The target was a DUF7669 domain-containing protein from Actinomycetes: MTARDDILAAANRLANRSSDRTFTLAEVITDVRRSGRRYAESTIRTHVTSRMCANAPNHHAVTYDDLYSLGDGRYRLNRES

The starting binder was this nanobody: QVQLVESGGGLVQAGGSLRLSCTASGYISSFNSLAWYRQAPGKERELVAAIMRRGNTLYADSVKGRFTISRDNTKNTVSLQMDSLKPEDTAVYYCNAIRADSATDDVRSFWGQGTQVTVSS

Predicted starting complex, target first:
Amino acid sequence: MTARDDILAAANRLANRSSDRTFTLAEVITDVRRSGRRYAESTIRTHVTSRMCANAPNHHAVTYDDLYSLGDGRYRLNRES
Amino acid sequence: QVQLVESGGGLVQAGGSLRLSCTASGYISSFNSLAWYRQAPGKERELVAAIMRRGNTLYADSVKGRFTISRDNTKNTVSLQMDSLKPEDTAVYYCNAIRADSATDDVRSFWGQGTQVTVSS
């Protein structure tokens, strides 16, 4: 299990609880911690806002196109399972 | 301030095609993403398609294989080709641009006024 896997699981849970299927970084951090995972907050932040975000500010830091930023601190999944 | 202007909406029969265009003030190559959203009456606005700065694209599952997003940096436009239209595609379609400053992590979202697409059965 990687940080990415745990963040995707959190994002899926959050999307399913939201009527617009969106979520914030803070919600992801809370959900990951509630599942018993002990990642540093900065690790979750870097994954959500950069490594896993298709339109991240620094496009060279993008490794995966898992998430899309809506521009107001909210995100969505690019592929829902 | 970024201005986005949509065009190409209208009434079309099911199975038909439309092409939406969005012209931006300033260079569209400076945006981290350009996107089309839609909102049908009584529903929440949803992302339909996006094209990222790197040229990769994303589509809602409901439109994959039928819709194609593209951009033309020379004409400063982003377009949505909509084929095999269905009545459930009826909505107001909005052009959206995201600009992010990597130095400050500021992210700004810009919206057009929308263009109506109506698909009759």

The site combined a target loop running from Ala54 to Asn58, neighbouring His59, Val62 and Asp65, the stretch from Leu67 to Asp72, and residues around Arg76. Numbering is sequential along each chain, rather than by an antibody scheme. Every structure and outcome here was computed, and none was tested in the laboratory.

## Round 1: position 102

Changing serine 102 to tryptophan in CDR3 left predicted affinity essentially unchanged, so the starting design remained the parent sequence. Serine had rested against target Pro57 and Asn58, whereas the much larger ring only grazed His59.

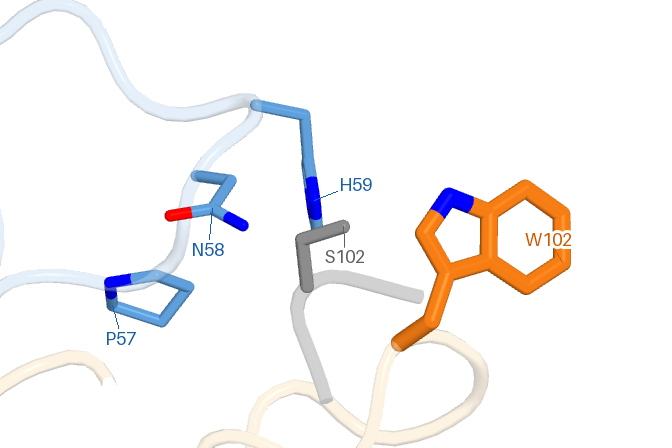
Serine 102 to tryptophan near Pro57, Asn58 and His59, with the old side chain gray, the new one orange and target residues blue. Here and below, any dashes link polar atoms that lie close in one sampled model; a bond that most other predictions lack is treated as absent in the text.

## Round 2: positions 53 and 100

Arginine 53 to histidine in CDR2, with alanine 100 to leucine in CDR3, came out behind in the prediction and was dropped. The original residues had lain against target His59 and Pro57, respectively. The variant could not be placed reliably on the target, leaving the cause unclear.

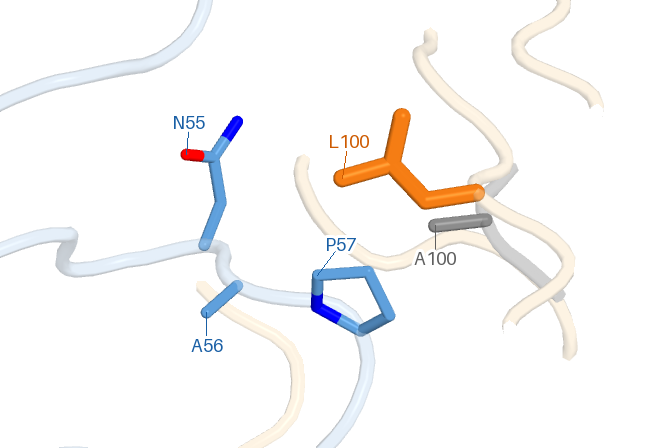
Alanine 100 to leucine, with target Asn55, Ala56 and Pro57.

## Round 3: positions 98 and 107

Two CDR3 replacements, isoleucine 98 to glutamine and valine 107 to tryptophan, gave a predicted gain and were kept. Isoleucine had only skimmed the target, but glutamine hydrogen-bonded to the backbone of Ser69 and Gly71 and leaned on Leu70. Valine had met target Gly71, while tryptophan's broad ring also covered Asn55, Pro57 and Ser69. Either replacement could have helped.

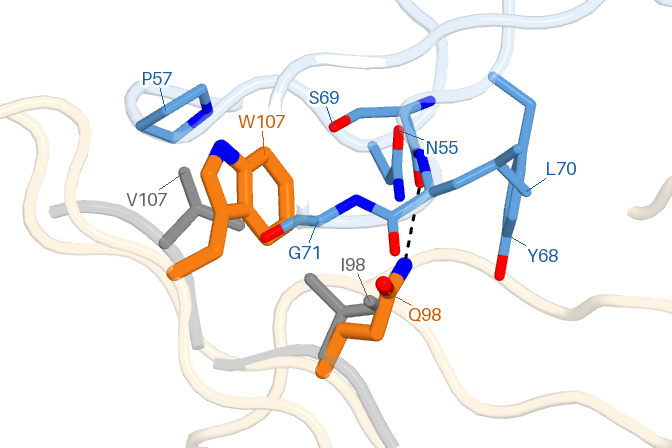
Isoleucine 98 to glutamine and valine 107 to tryptophan, with target Asn55, Pro57 and Tyr68 through Gly71.

## Round 4: positions 56 and 105

With asparagine 56 to threonine in CDR2 and aspartate 105 to glycine in CDR3, predicted affinity increased, and both entered the parent sequence. Position 56 traded a hydrogen bond to target Asp65 for simple packing, while position 105 stayed at the fringe of target Pro57. These contacts did not explain the gain.

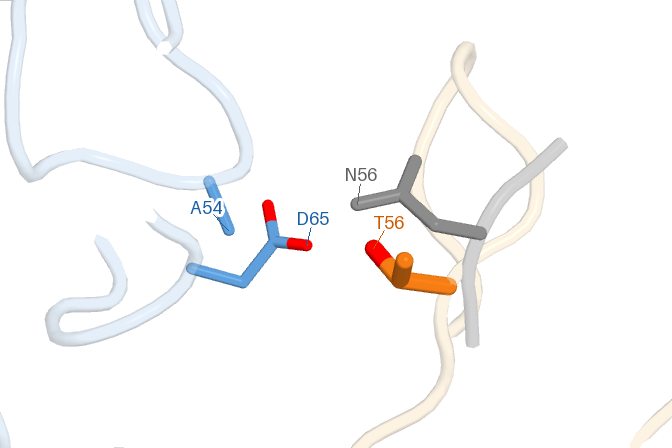
Asparagine 56 to threonine, with target Ala54 and Asp65.

## Round 5: position 98

Returning glutamine 98 to isoleucine was predicted to weaken binding, so glutamine stayed. Isoleucine packed against target Leu70 but had no side-chain amide to bond with the backbone of Ser69 and Gly71. Those bonds seemed useful in this version of the binder.

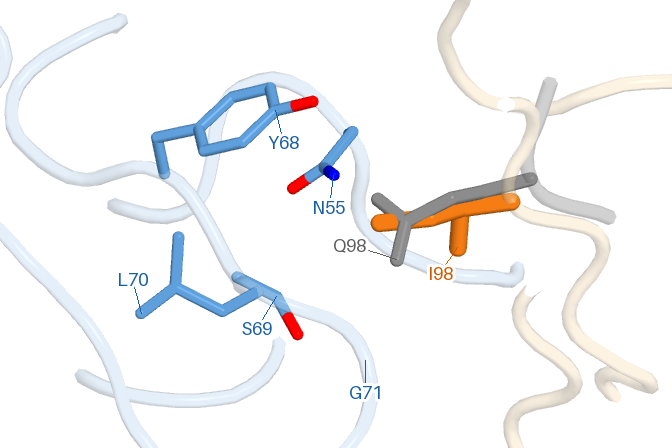
Glutamine 98 to isoleucine, with target Asn55 and Tyr68 through Gly71.

## Round 6: positions 56 and 107

Threonine 56 to asparagine, together with tryptophan 107 to lysine, produced a large predicted loss, and both were discarded. Asparagine recovered its hydrogen bond to target Asp65. Lysine reached target Pro57 and bonded to Ser69, but gave up Asn55 and Gly71. A thin, charged chain was plausibly a poor substitute for the ring, though its effect was not isolated.

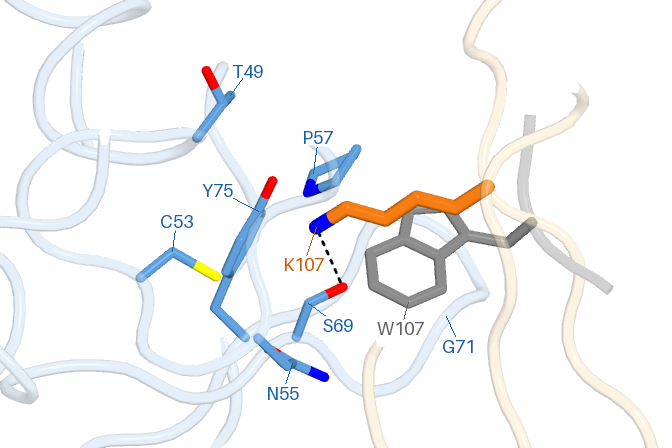
Tryptophan 107 to lysine, with target residues including Asn55, Pro57, Ser69 and Gly71.

## Round 7: positions 32 and 98

Asparagine 32 to valine in CDR1, paired with glutamine 98 to valine, came out far behind in the prediction and was set aside. Asn32 had hydrogen-bonded to the target backbone from Asn55 to Pro57, whereas valine merely rested on Asn55 and His59. Val98 made no lasting contact. Removing both amides probably cost the binder its hold on exposed backbone.

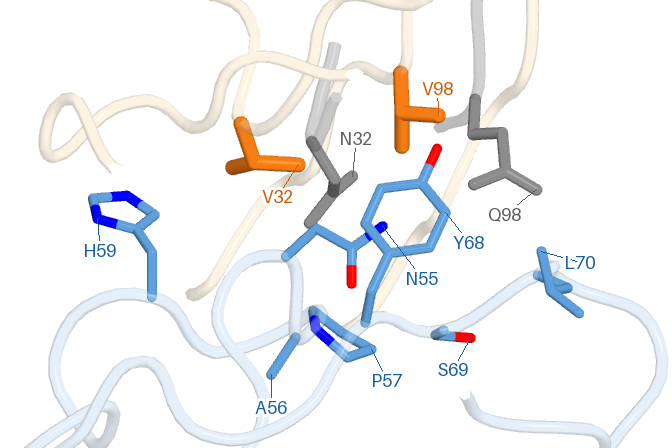
Asparagine 32 to valine and glutamine 98 to valine, with target Asn55 through Pro57, His59 and Tyr68 through Leu70.

## Round 8: position 109

Serine 109 to arginine in CDR3 was predicted to strengthen binding and was carried forward. Serine had made no consistent contact. Arginine formed a salt bridge with target Asp72, packed along Gly71 and Asp72, and hydrogen-bonded to the Leu70 backbone. Its length and positive charge apparently suited this acidic edge, although binder Gln98 lost its bond to Gly71.

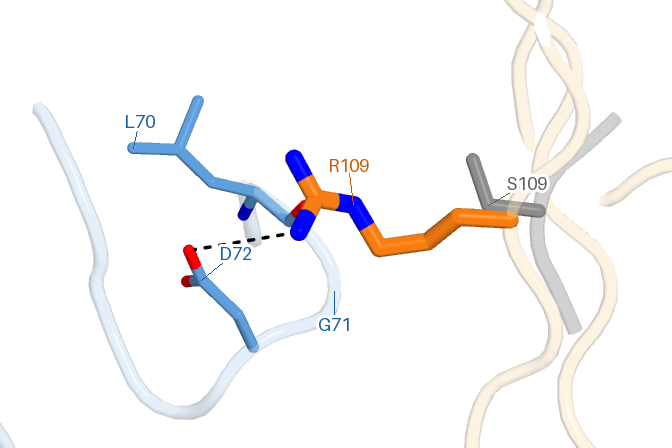
Serine 109 to arginine, with target Leu70, Gly71 and Asp72.

## Round 9: positions 52 and 109

Predicted affinity decreased sharply with methionine 52 to leucine in CDR2 and arginine 109 to serine, and neither was kept. The new contacts at position 109 vanished. Flexible methionine had spanned target Ala54, Asn55 and Tyr68, but branched leucine reached only Ala54. Binder Asn32 and Ser33 also lost contacts with Asn55, suggesting that the damage went beyond the missing arginine.

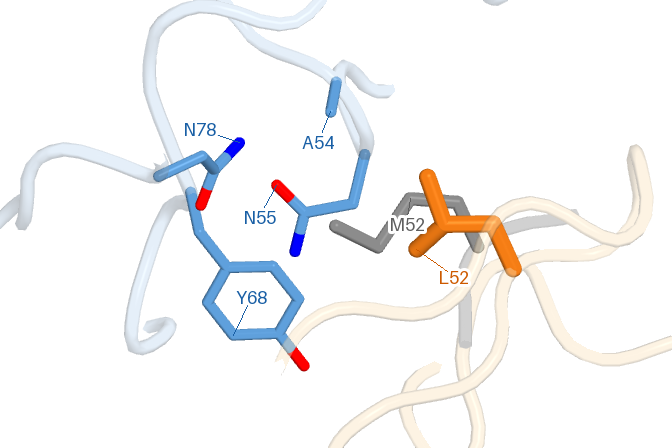
Methionine 52 to leucine, with target Ala54, Asn55, Tyr68 and Asn78.

## Round 10: position 35

Alanine 35 to glutamine in CDR1 brought a large predicted loss, so alanine remained. It had only brushed target Tyr68, whereas glutamine packed against that residue and hydrogen-bonded to it. However, binder Ser33 lost Tyr68, and Arg109 no longer packed on target Asp72. The larger side chain may have crowded the interface.

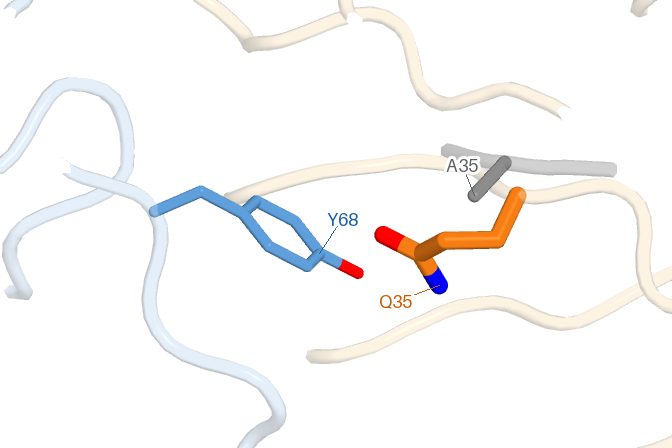
Alanine 35 to glutamine, with target Tyr68.

## Round 11: position 107

Tryptophan 107 to histidine came out behind the parent sequence in the prediction and was dropped. The smaller ring kept target Asn55 and Gly71 but missed Pro57 and Ser69. Like the lysine variant, it suggested that tryptophan's breadth mattered.

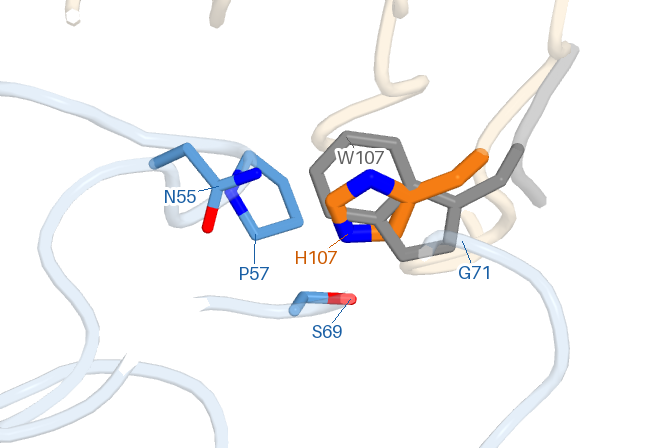
Tryptophan 107 to histidine, with target Asn55, Pro57, Ser69 and Gly71.

## Round 12: position 106

Aspartate 106 to arginine in CDR3 made no appreciable difference to predicted binding and was not adopted. Neither residue engaged the target persistently, which probably explained why a charge reversal mattered so little.

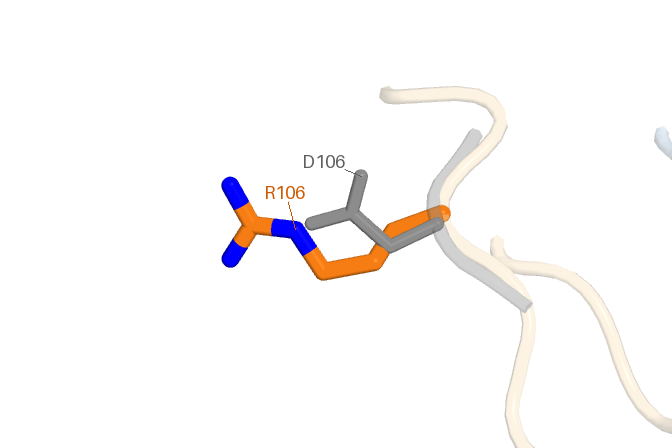
Aspartate 106 to arginine, with no target residue near enough to be drawn.

## Round 13: positions 35 and 53

Alanine 35 to threonine, with arginine 53 to serine, was predicted to weaken binding greatly, and the parent sequence stood. Ser53 scarcely reached target His59, where arginine had packed. Thr35 hydrogen-bonded to target Tyr68, but binder Ser33 and Arg109 lost the same contacts as in round 10. That repetition pointed to crowding at position 35, without clearing the other replacement.

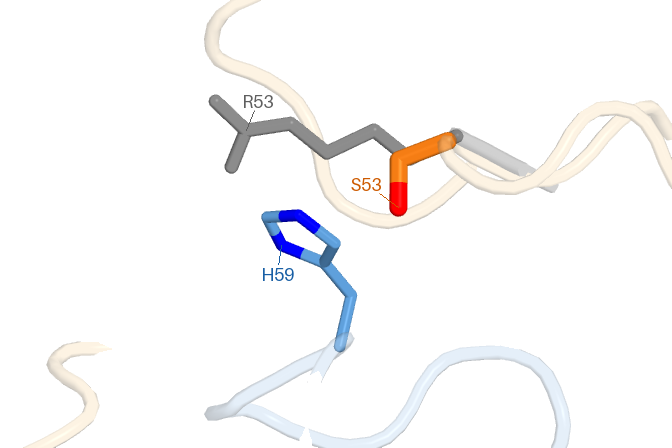
Arginine 53 to serine, with target His59.

## Round 14: positions 33 and 98

Serine 33 to glycine in CDR1, with glutamine 98 to isoleucine, came out ahead in the prediction, and both were kept. Glycine surrendered serine's hydrogen bonds and packing with target Asn55 and Tyr68. Isoleucine exchanged a bond to the target Ser69 backbone for packing on Leu70. Meanwhile, binder Asn32 bonded to the backbone of Asn55 instead of Pro57, Met52 reached Asn78, and Arg54 reached Ala54.

Removing the serine side chain may have let the binder settle differently. The same isoleucine had been a predicted loss in round 5, but Arg109 had also arrived since then, so glycine could not take sole credit.

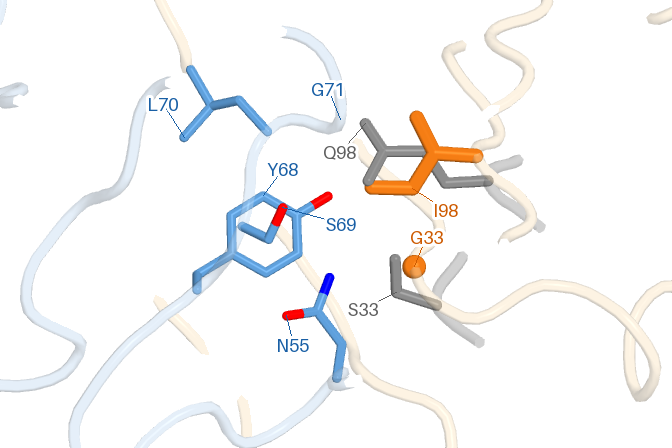
Serine 33 to glycine and glutamine 98 to isoleucine, with target Asn55 and Tyr68 through Gly71.

## Round 15: positions 56 and 59

In CDR2, threonine 56 to serine and tyrosine 59 to phenylalanine gave a predicted loss and were discarded. Serine preserved the hydrogen bond that threonine by then made to target Asp65, but lost the packing on Asp65 and Asn78. Either ring at position 59 only grazed target Arg76, making threonine's missing methyl group the likelier, though unproven, cause.

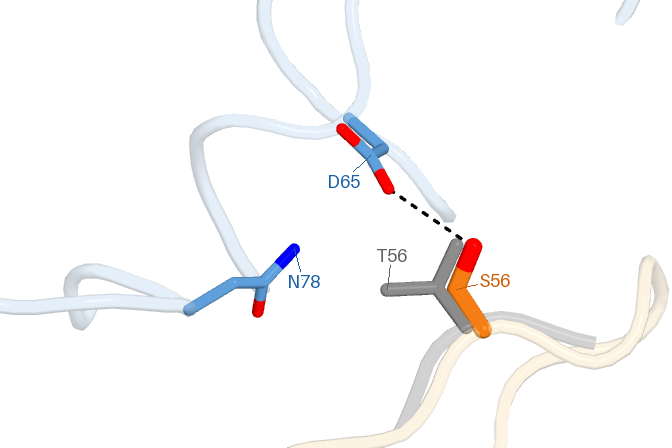
Threonine 56 to serine, with target Asp65 and Asn78.

## Round 16: position 96

Asparagine 96 to serine in CDR3 caused a steep decrease in predicted affinity and was not kept. Asparagine had made only glancing contact with target Tyr68, yet the variant had no dependable bound arrangement. The contacts offered no explanation, though Asn96 may have supported the loop's shape.

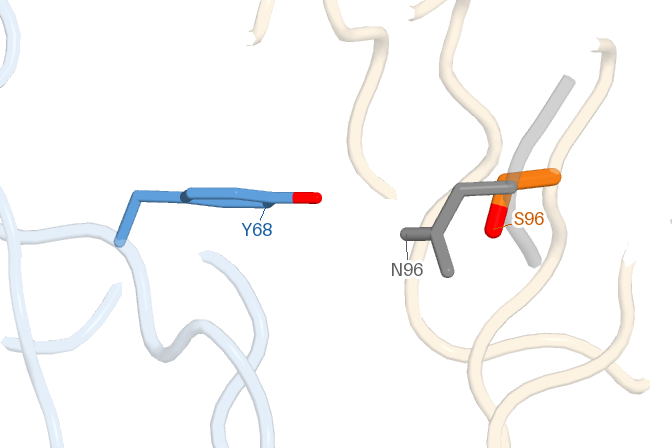
Asparagine 96 to serine, with target Tyr68.

## The final design

The best design was the one from round 14: QVQLVESGGGLVQAGGSLRLSCTASGYISSFNGLAWYRQAPGKERELVAAIMRRGTTLYADSVKGRFTISRDNTKNTVSLQMDSLKPEDTAVYYCNAIRADSATGDWRRFWGQGTQVTVSS

It carried Gly33, Thr56, Gly105, Trp107 and Arg109, with position 98 back at isoleucine. It came out far ahead of the start in the prediction, with a confidently modelled interface.

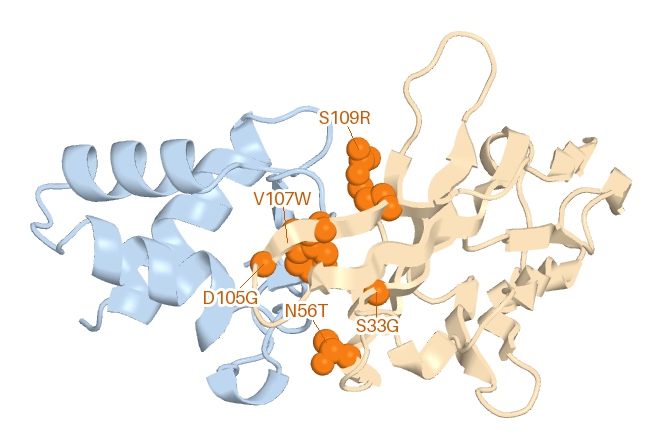
The final complex, with the target pale blue, the binder pale orange and side chains that differ from the start as orange spheres.

The predictions favored a broad aromatic ring at binder position 107, bridging target Asn55, Pro57, Ser69 and Gly71, and a long, positive side chain at 109 beside Asp72. They also favored retaining an amide at 32 for the target loop's backbone and flexible Met52 over Tyr68, flanked by Ala50 and Leu58. Target Asp65 was served by the binder's Arg54 salt bridge and by Thr56, which both bonded and packed. Position 98 depended on context, with isoleucine on target Leu70 favored in the presence of Gly33 and Arg109.

The predictions argued against enlarging binder Ala35, shrinking Trp107 or shortening Asn96 and, less certainly, against leucine at 52 or 100. An extra hydrogen bond was no guarantee of a predicted gain, particularly around target Tyr68, where leaving room appeared to matter more.